Student: What is the starting design, and how does it sit on its target, a response regulatory domain-containing protein from the Telluria group?

Target: MNQINARVLLVDDNKDAVDMVSQFLFIQRIDRRVAYNGASAVALLAEWPADIVLLDIEMPGMDGYETAIAMHALPRCAELPIVAWTGWDDPGSREAMARAHMVSRLTKPVAMAELLAMVSRFSSGDPTR

Starting binder: MSPADRARLERLARDGRINFEGMPGFTDEAILEYALAKVRGLSTARAFEIMMRRVEREQRRLARAAQ

Here is the predicted structure of the unmutated complex.
Amino acid sequence: MNQINARVLLVDDNKDAVDMVSQFLFIQRIDRRVAYNGASAVALLAEWPADIVLLDIEMPGMDGYETAIAMHALPRCAELPIVAWTGWDDPGSREAMARAHMVSRLTKPVAMAELLAMVSRFSSGDPTR
Amino acid sequence: MSPADRARLERLARDGRINFEGMPGFTDEAILEYALAKVRGLSTARAFEIMMRRVEREQRRLARAAQ
Repeated sequence: MNQINARVLLVDDNKDAVDMVSQFLFIQRIDRRVAYNGASAVALLAEWPADIVLLDIEMPGMDGYETAIAMHALPRCAELPIVAWTGWDDPGSREAMARAHMVSRLTKPVAMAELLAMVSRFSSGDPTR
Repeated sequence: MSPADRARLERLARDGRINFEGMPGFTDEAILEYALAKVRGLSTARAFEIMMRRVEREQRRLARAAQ
């Protein structure tokens, strides 16, 4: 079985949920870090180059769309895959995801098998390190 | 269990950010053990470890049933 060799940044203000996902990735031997809000996520990304970001949209203060835009503005992050973590799918949210250059979404509740597949899919061939 | 602890347990179980559909052994009972451990104040790593013992038992049960 091939190891997923990627750095995953998880961003979600629901600490219990995101910490569980982080621990799941840890037992899968996937390198990962967690941020609990948009501002700290942007700061962390500047210091730890992730290969993919899984990003909750509905966060207080700096929301997921604002966070994604700020991440893509960082050096070497313009093409960073950012996957939305969202509970709904309407035309307004799809337009906002496009403006934020988000590459896909994981619909809540997130199936862990889909999460692993997404990490594998978007970390392959990524030029950022 | 206090009403506050029960309410927290129910929120953890119902906070629909995560499911393990399609992953053998990750039953509702296993996830509930994780949530209960978190309510009891255990670390995420320890709560996950407790859950994984139940997951592994169920995986062995499923393997025997397939024979």

Tutor: Every structure and binding effect here is computed, not measured. The binder's Ile18, Phe20, Met23, Tyr34, Phe48, Met51 and Met52 cover a hydrophobic patch that includes target Met20, Phe24, Ile27 and Met112. Binder Asn19 makes backbone hydrogen bonds with target Val110 and Met112, while binder Arg8 forms a salt bridge with target Asp16.

Student: I'm tempted to drop the binder mutation arginine 8 to valine. Would I miss a better binder?

Tutor: No, predicted binding is about the same. Valine, in the first helix, cannot form the salt bridge, and binder Leu12 also leaves target Asp16. Those contacts seem dispensable here. The starting design remains the incumbent, our best so far.

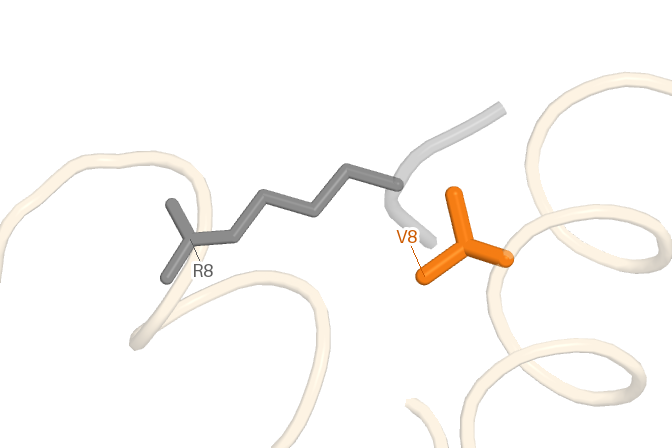
Arginine 8 to valine, with the old side chain gray, the new one orange, and target residues, otherwise blue, too distant to appear. Only one of the repeated predictions is pictured each time, with dashes for its possible hydrogen bonds; the discussion ignores those that don't recur across predictions.

Student: Does tyrosine 34 to histidine leave binding unchanged?

Tutor: No, predicted binding goes down. Tyrosine, in the second helix, rests against target Met20. The histidine design has no reliable pose, but a smaller, more polar ring may suit methionine poorly.

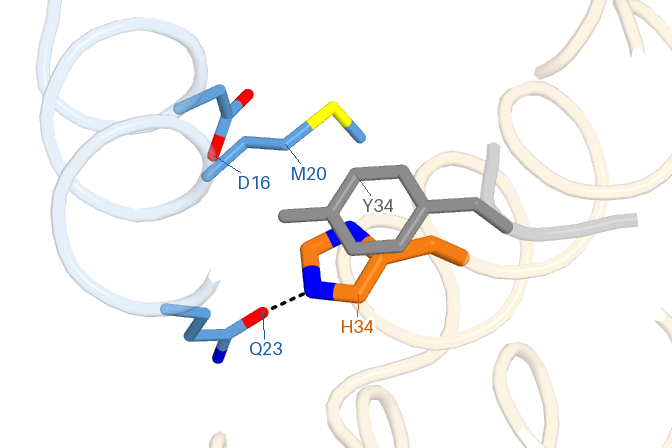
Tyrosine 34 to histidine, with target Asp16, Met20 and Gln23.

Student: Tell me if tyrosine 34 to phenylalanine compromises binding.

Tutor: No, modelled binding is about level. The ring still meets target Met20, and binder Thr44 gains a hydrogen bond to target Asp19. The hydroxyl appears optional in this setting, but the incumbent stays.

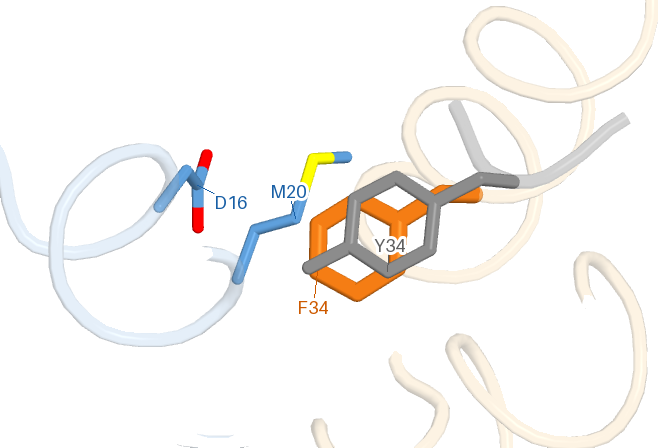
Tyrosine 34 to phenylalanine, with target Asp16 and Met20.

Student: Would skipping tyrosine 34 to isoleucine with threonine 44 to tyrosine mean missing an improvement?

Tutor: No, drop it; predicted binding declines. The original residues touch target Met20 and Asp19 respectively. The new pose is uncertain, and either the lost ring or the added bulk in the third helix could be responsible.

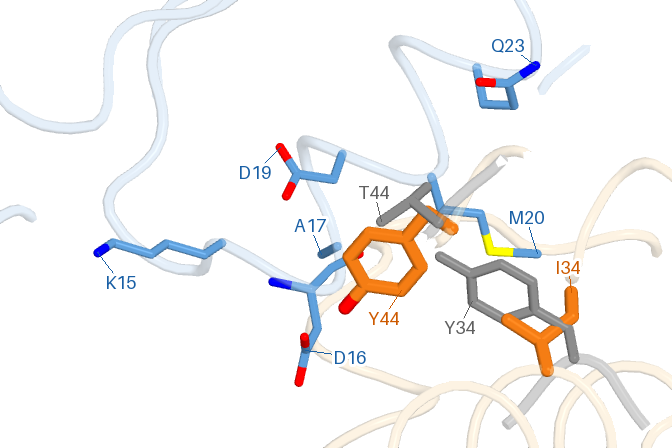
Tyrosine 34 to isoleucine and threonine 44 to tyrosine, laid onto the earlier pose near target Asp16, Asp19, Met20 and Gln23.

Student: Is binding unchanged by phenylalanine 20 to tryptophan?

Tutor: No, it is predicted to rise. Both rings lie against target Met20, Phe24 and Met112, and the larger may cover that greasy surface more fully. Binder Asn19 also picks up target Pro109. This becomes the incumbent.

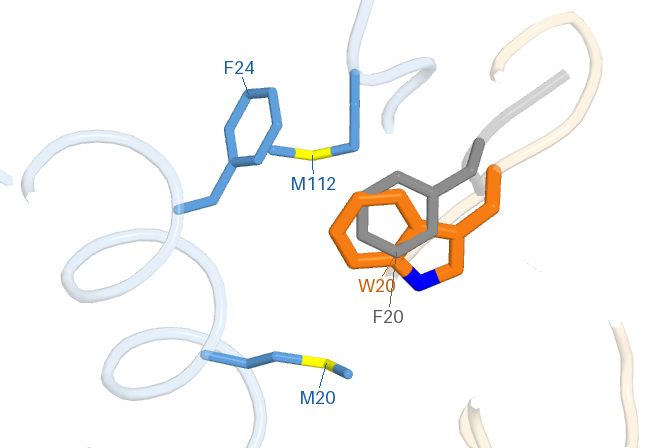
Phenylalanine 20 to tryptophan, with target Met20, Phe24 and Met112.

Student: Does asparagine 19 to aspartate with tyrosine 34 to isoleucine compromise binding?

Tutor: Yes, severely, in the prediction, and no dependable pose emerges. Binder Asn19 lies against target Pro109 and Ala111 and bonds to the Val110 and Met112 backbone. A charge might be costly there, but the ring against target Met20 goes too, so neither mutation can be singled out.

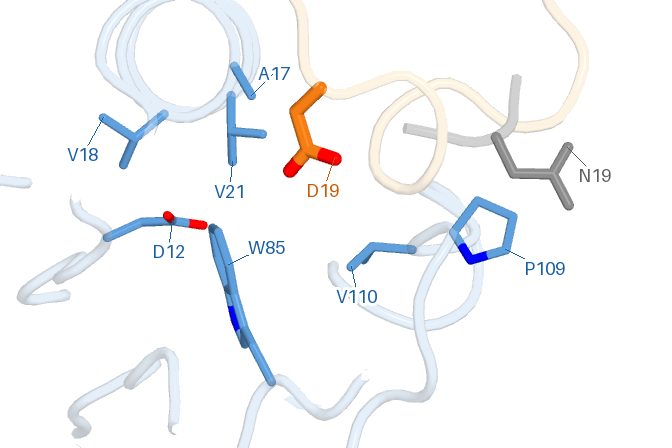
Asparagine 19 to aspartate, laid onto the earlier pose near target Asp12, Val21, Trp85, Pro109 and Val110.

Student: Would I miss a better binder by dropping tyrosine 34 to phenylalanine on this incumbent?

Tutor: No, expected binding declines. Tyrosine packs against target Met20, whereas phenylalanine now leaves the pose unresolved, so contacts offer no explanation. A mutation tolerated earlier may not carry over once binder Trp20 is present.

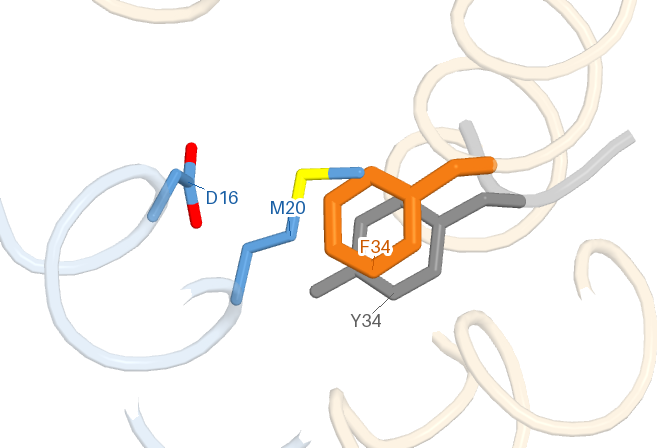
Tyrosine 34 to phenylalanine, with target Asp16 and Met20.

Student: Does glycine 16 to methionine leave binding where it is?

Tutor: No, predicted binding goes up greatly. Glycine only grazes target Pro109, while methionine reaches target Met20, plausibly adding hydrophobic burial. Its neighbors rearrange: binder Asp15 meets target Pro109, binder Ile18 trades target Met20 and Met112 for Pro109, and binder Asn19 shifts from Pro109 to Met20. This is the new incumbent, carrying Met16 and Trp20.

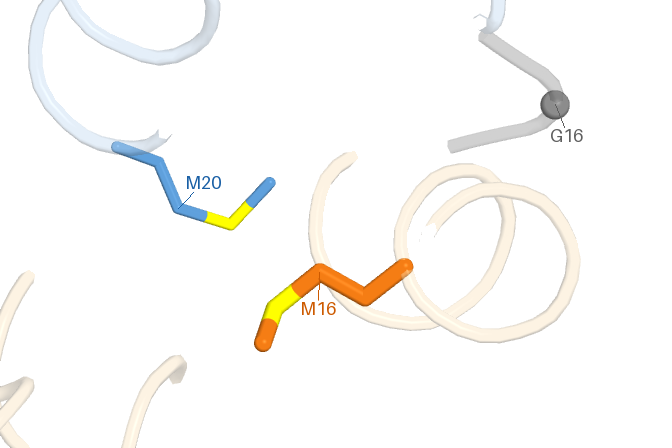
Glycine 16 to methionine beside target Met20, with the old binder laid onto the new pose.

Student: Tell me whether glutamate 49 to alanine harms binding.

Tutor: No, computed binding is essentially intact. Neither side chain at this third-helix position holds a lasting contact with the target, which probably explains the indifference. We keep glutamate.

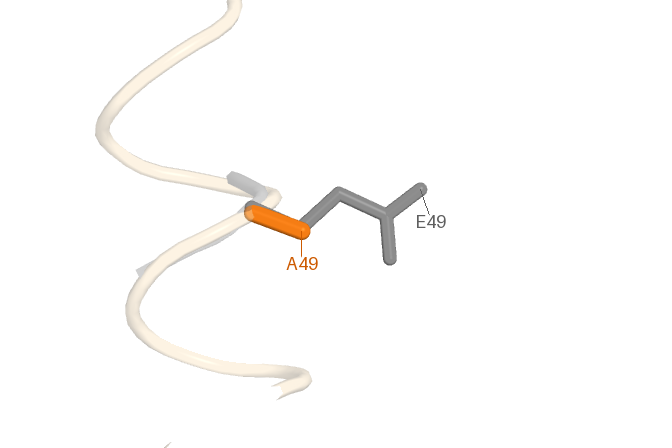
Glutamate 49 to alanine, with no target residue close enough to draw.

Student: Suppose I pass over arginine 8 to leucine. Do I lose a better binder?

Tutor: No, predicted binding falls. The salt bridge to target Asp16 goes, along with binder Leu12's contact there, although binder Lys38 now pairs with that aspartate. Binder Thr44 moves from target Gln23 to Met20. Valine lost the same bridge harmlessly in the starting design, so the bridge alone cannot explain this.

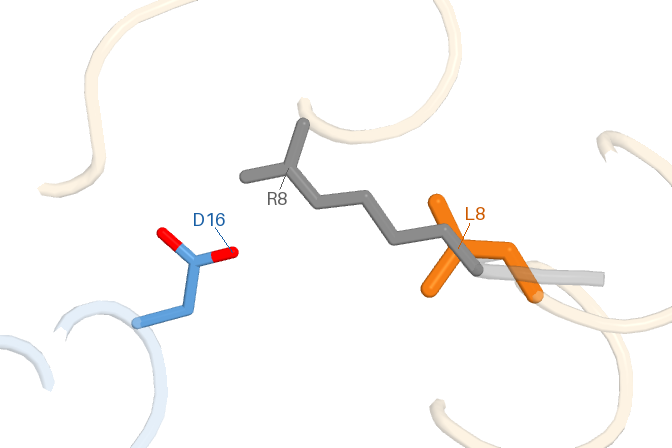
Arginine 8 to leucine, with target Asp16.

Student: Does isoleucine 18 to valine leave binding unchanged?

Tutor: Yes, roughly unchanged in the model. Both branched side chains touch target Pro109, so the extra carbon seems to add little. The incumbent keeps isoleucine.

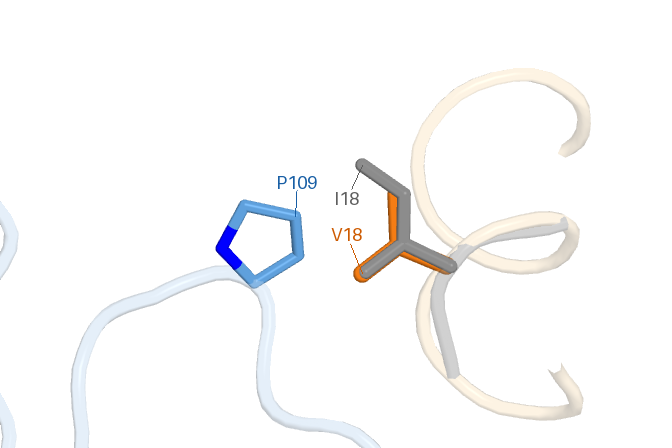
Isoleucine 18 to valine, with target Pro109.

Student: Does lysine 38 to leucine compromise binding?

Tutor: Yes, it is predicted to. Lysine, in the second helix, only brushes target Asp16, while leucine presses against it, and the binder's Arg8 and Leu12 lose their hold there. Binder Met16 gains target Asp16 and Ala17, and binder Asp15 swaps target Pro109 for a backbone hydrogen bond with Asn14. Crowding a carboxylate with hydrocarbon may be a poor trade for a salt bridge.

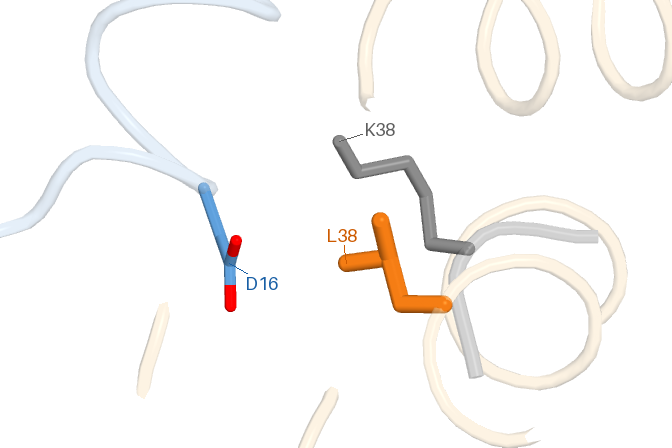
Lysine 38 to leucine, with target Asp16.

Student: If I drop leucine 12 to valine with phenylalanine 48 to leucine, am I missing a gain?

Tutor: No, predicted binding declines steeply. Valine no longer reaches target Asp16. Leucine keeps target Gln23, Phe24 and Ile27 but loses Met20, and binder Asn19 stops packing against target Met112. Binder Lys38 gains a salt bridge to target Asp16, and binder Ala45 meets target Gln23. Both smaller side chains may loosen the fit, but their effects can't be separated.

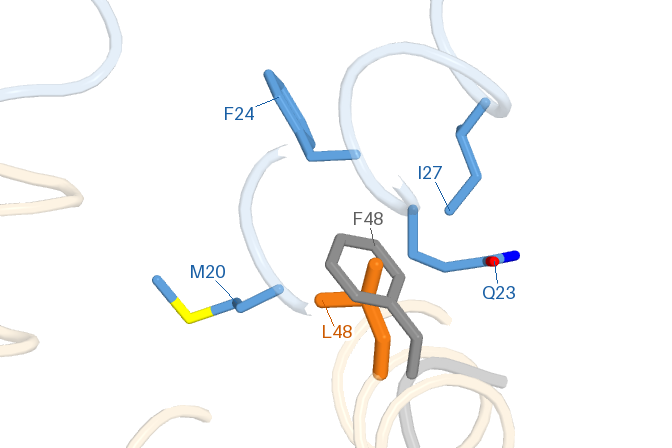
Phenylalanine 48 to leucine, with target Met20, Gln23, Phe24 and Ile27.

Student: Does binding stay the same with arginine 8 to phenylalanine?

Tutor: No, modelled binding goes far down. The ring finds no stable partner, the binder's Arg8 and Leu12 contacts with target Asp16 vanish, and binder Thr44 leaves target Gln23. Across valine, leucine and phenylalanine, larger hydrophobic residues fare worse, hinting at a cost of bulk, though valine sits in a different background.

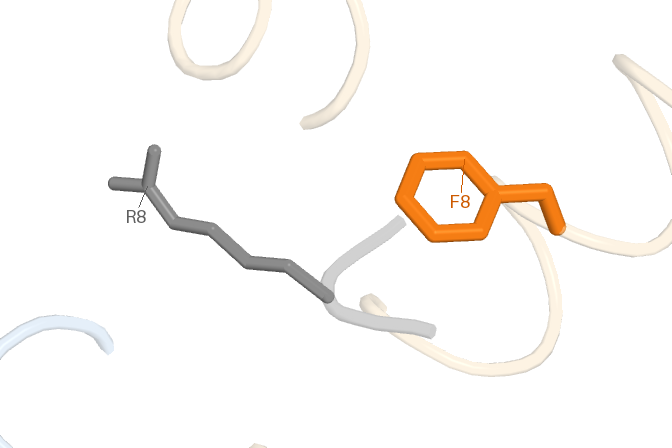
Arginine 8 to phenylalanine, with the old binder laid onto the new pose and no target residue near enough to draw.

Student: Tell me if leucine 12 to arginine with phenylalanine 48 to tyrosine compromises binding.

Tutor: Yes, heavily, by prediction. Binder Arg12 takes over the salt bridge to target Asp16 from Arg8, and Tyr48 keeps the old ring's partners. The binder's Asp15 and Ile18 leave target Pro109, with Asp15 bonding to target Asn14 and binder Met16 meeting target Asp16 and Ala17. That rearrangement or a hydroxyl on the hydrophobic patch could be the cost; neither mutation is isolated.

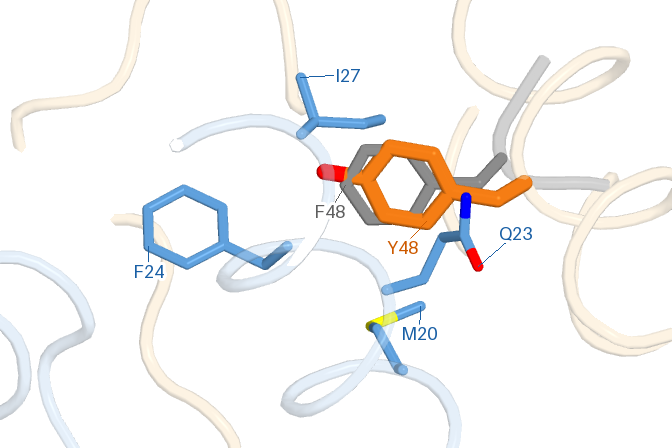
Phenylalanine 48 to tyrosine, with target Met20, Gln23, Phe24 and Ile27.

Student: I'm tempted to drop tryptophan 20 to phenylalanine with lysine 38 to valine. Would I miss a better binder?

Tutor: Yes, keep it; it is predicted to bind better and becomes the incumbent. Phenylalanine retains target Met20, Phe24 and Met112. Valine, like lysine, only skims target Asp16, and binder Thr44 loses target Gln23. These contacts don't explain the gain, and neither mutation can take the credit alone.

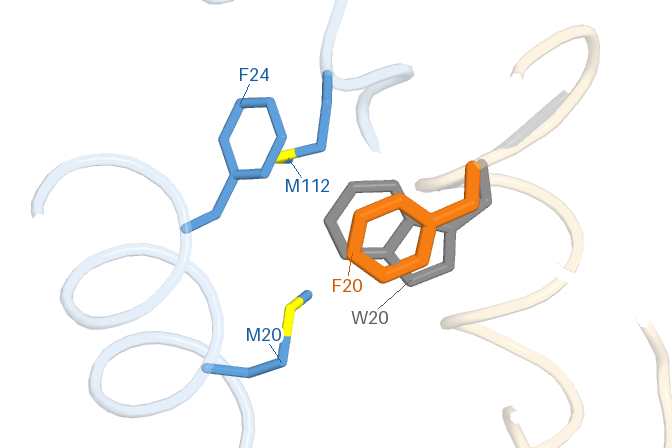
Tryptophan 20 to phenylalanine, with target Met20, Phe24 and Met112.

Student: Does methionine 23 to asparagine leave binding unchanged?

Tutor: No, predicted binding drops sharply. This loop methionine lies against target Phe24, whereas asparagine makes only glancing contact with target Val110, Ala111 and Met112. Binder Asn19 also loses its hydrogen bond to the target's Val110 backbone. A short polar side chain probably cannot replace that hydrophobic cover.

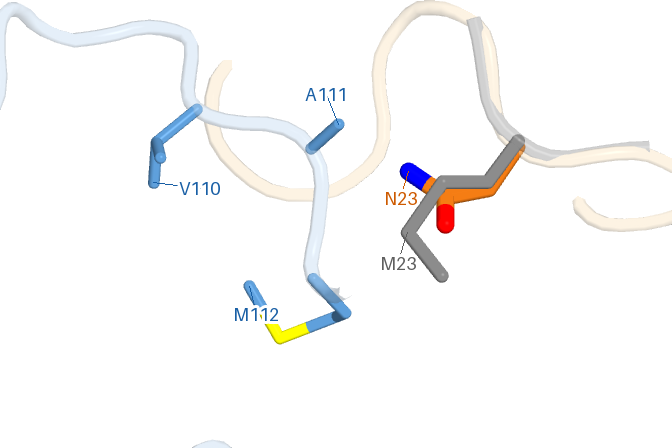
Methionine 23 to asparagine near target Val110, Ala111 and Met112, with the old binder laid onto the new pose.

Student: Which design is best overall?

Tutor: The one carrying glycine 16 to methionine and lysine 38 to valine, with position 20 back to phenylalanine. Its modelled interface is confident, and its predicted binding is far better than the start's.

Final binder: MSPADRARLERLARDMRINFEGMPGFTDEAILEYALAVVRGLSTARAFEIMMRRVEREQRRLARAAQ

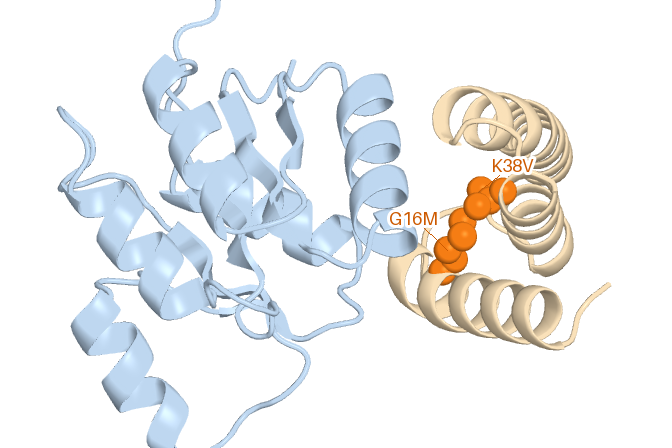
The final complex, with the target pale blue, the binder pale orange, and side chains differing from the start as orange spheres.

Student: So what does this target want from a binder?

Tutor: The predictions favor hydrophobic cover over target Met20, Phe24, Ile27 and Met112. On the binder, that means methionine at 16 and 23, phenylalanine or tryptophan at 20, tyrosine at 34 and phenylalanine at 48. They favor keeping binder Asn19 against the target's backbone and Arg8 and Leu12 beside target Asp16, though the evidence for 12, 19 and 48 comes only from paired mutations. Binder position 18 accepts valine, and 49 accepts alanine. The predictions argue against bulky hydrophobic residues at 8, leucine at 38, and short polar replacements at 23 or 34.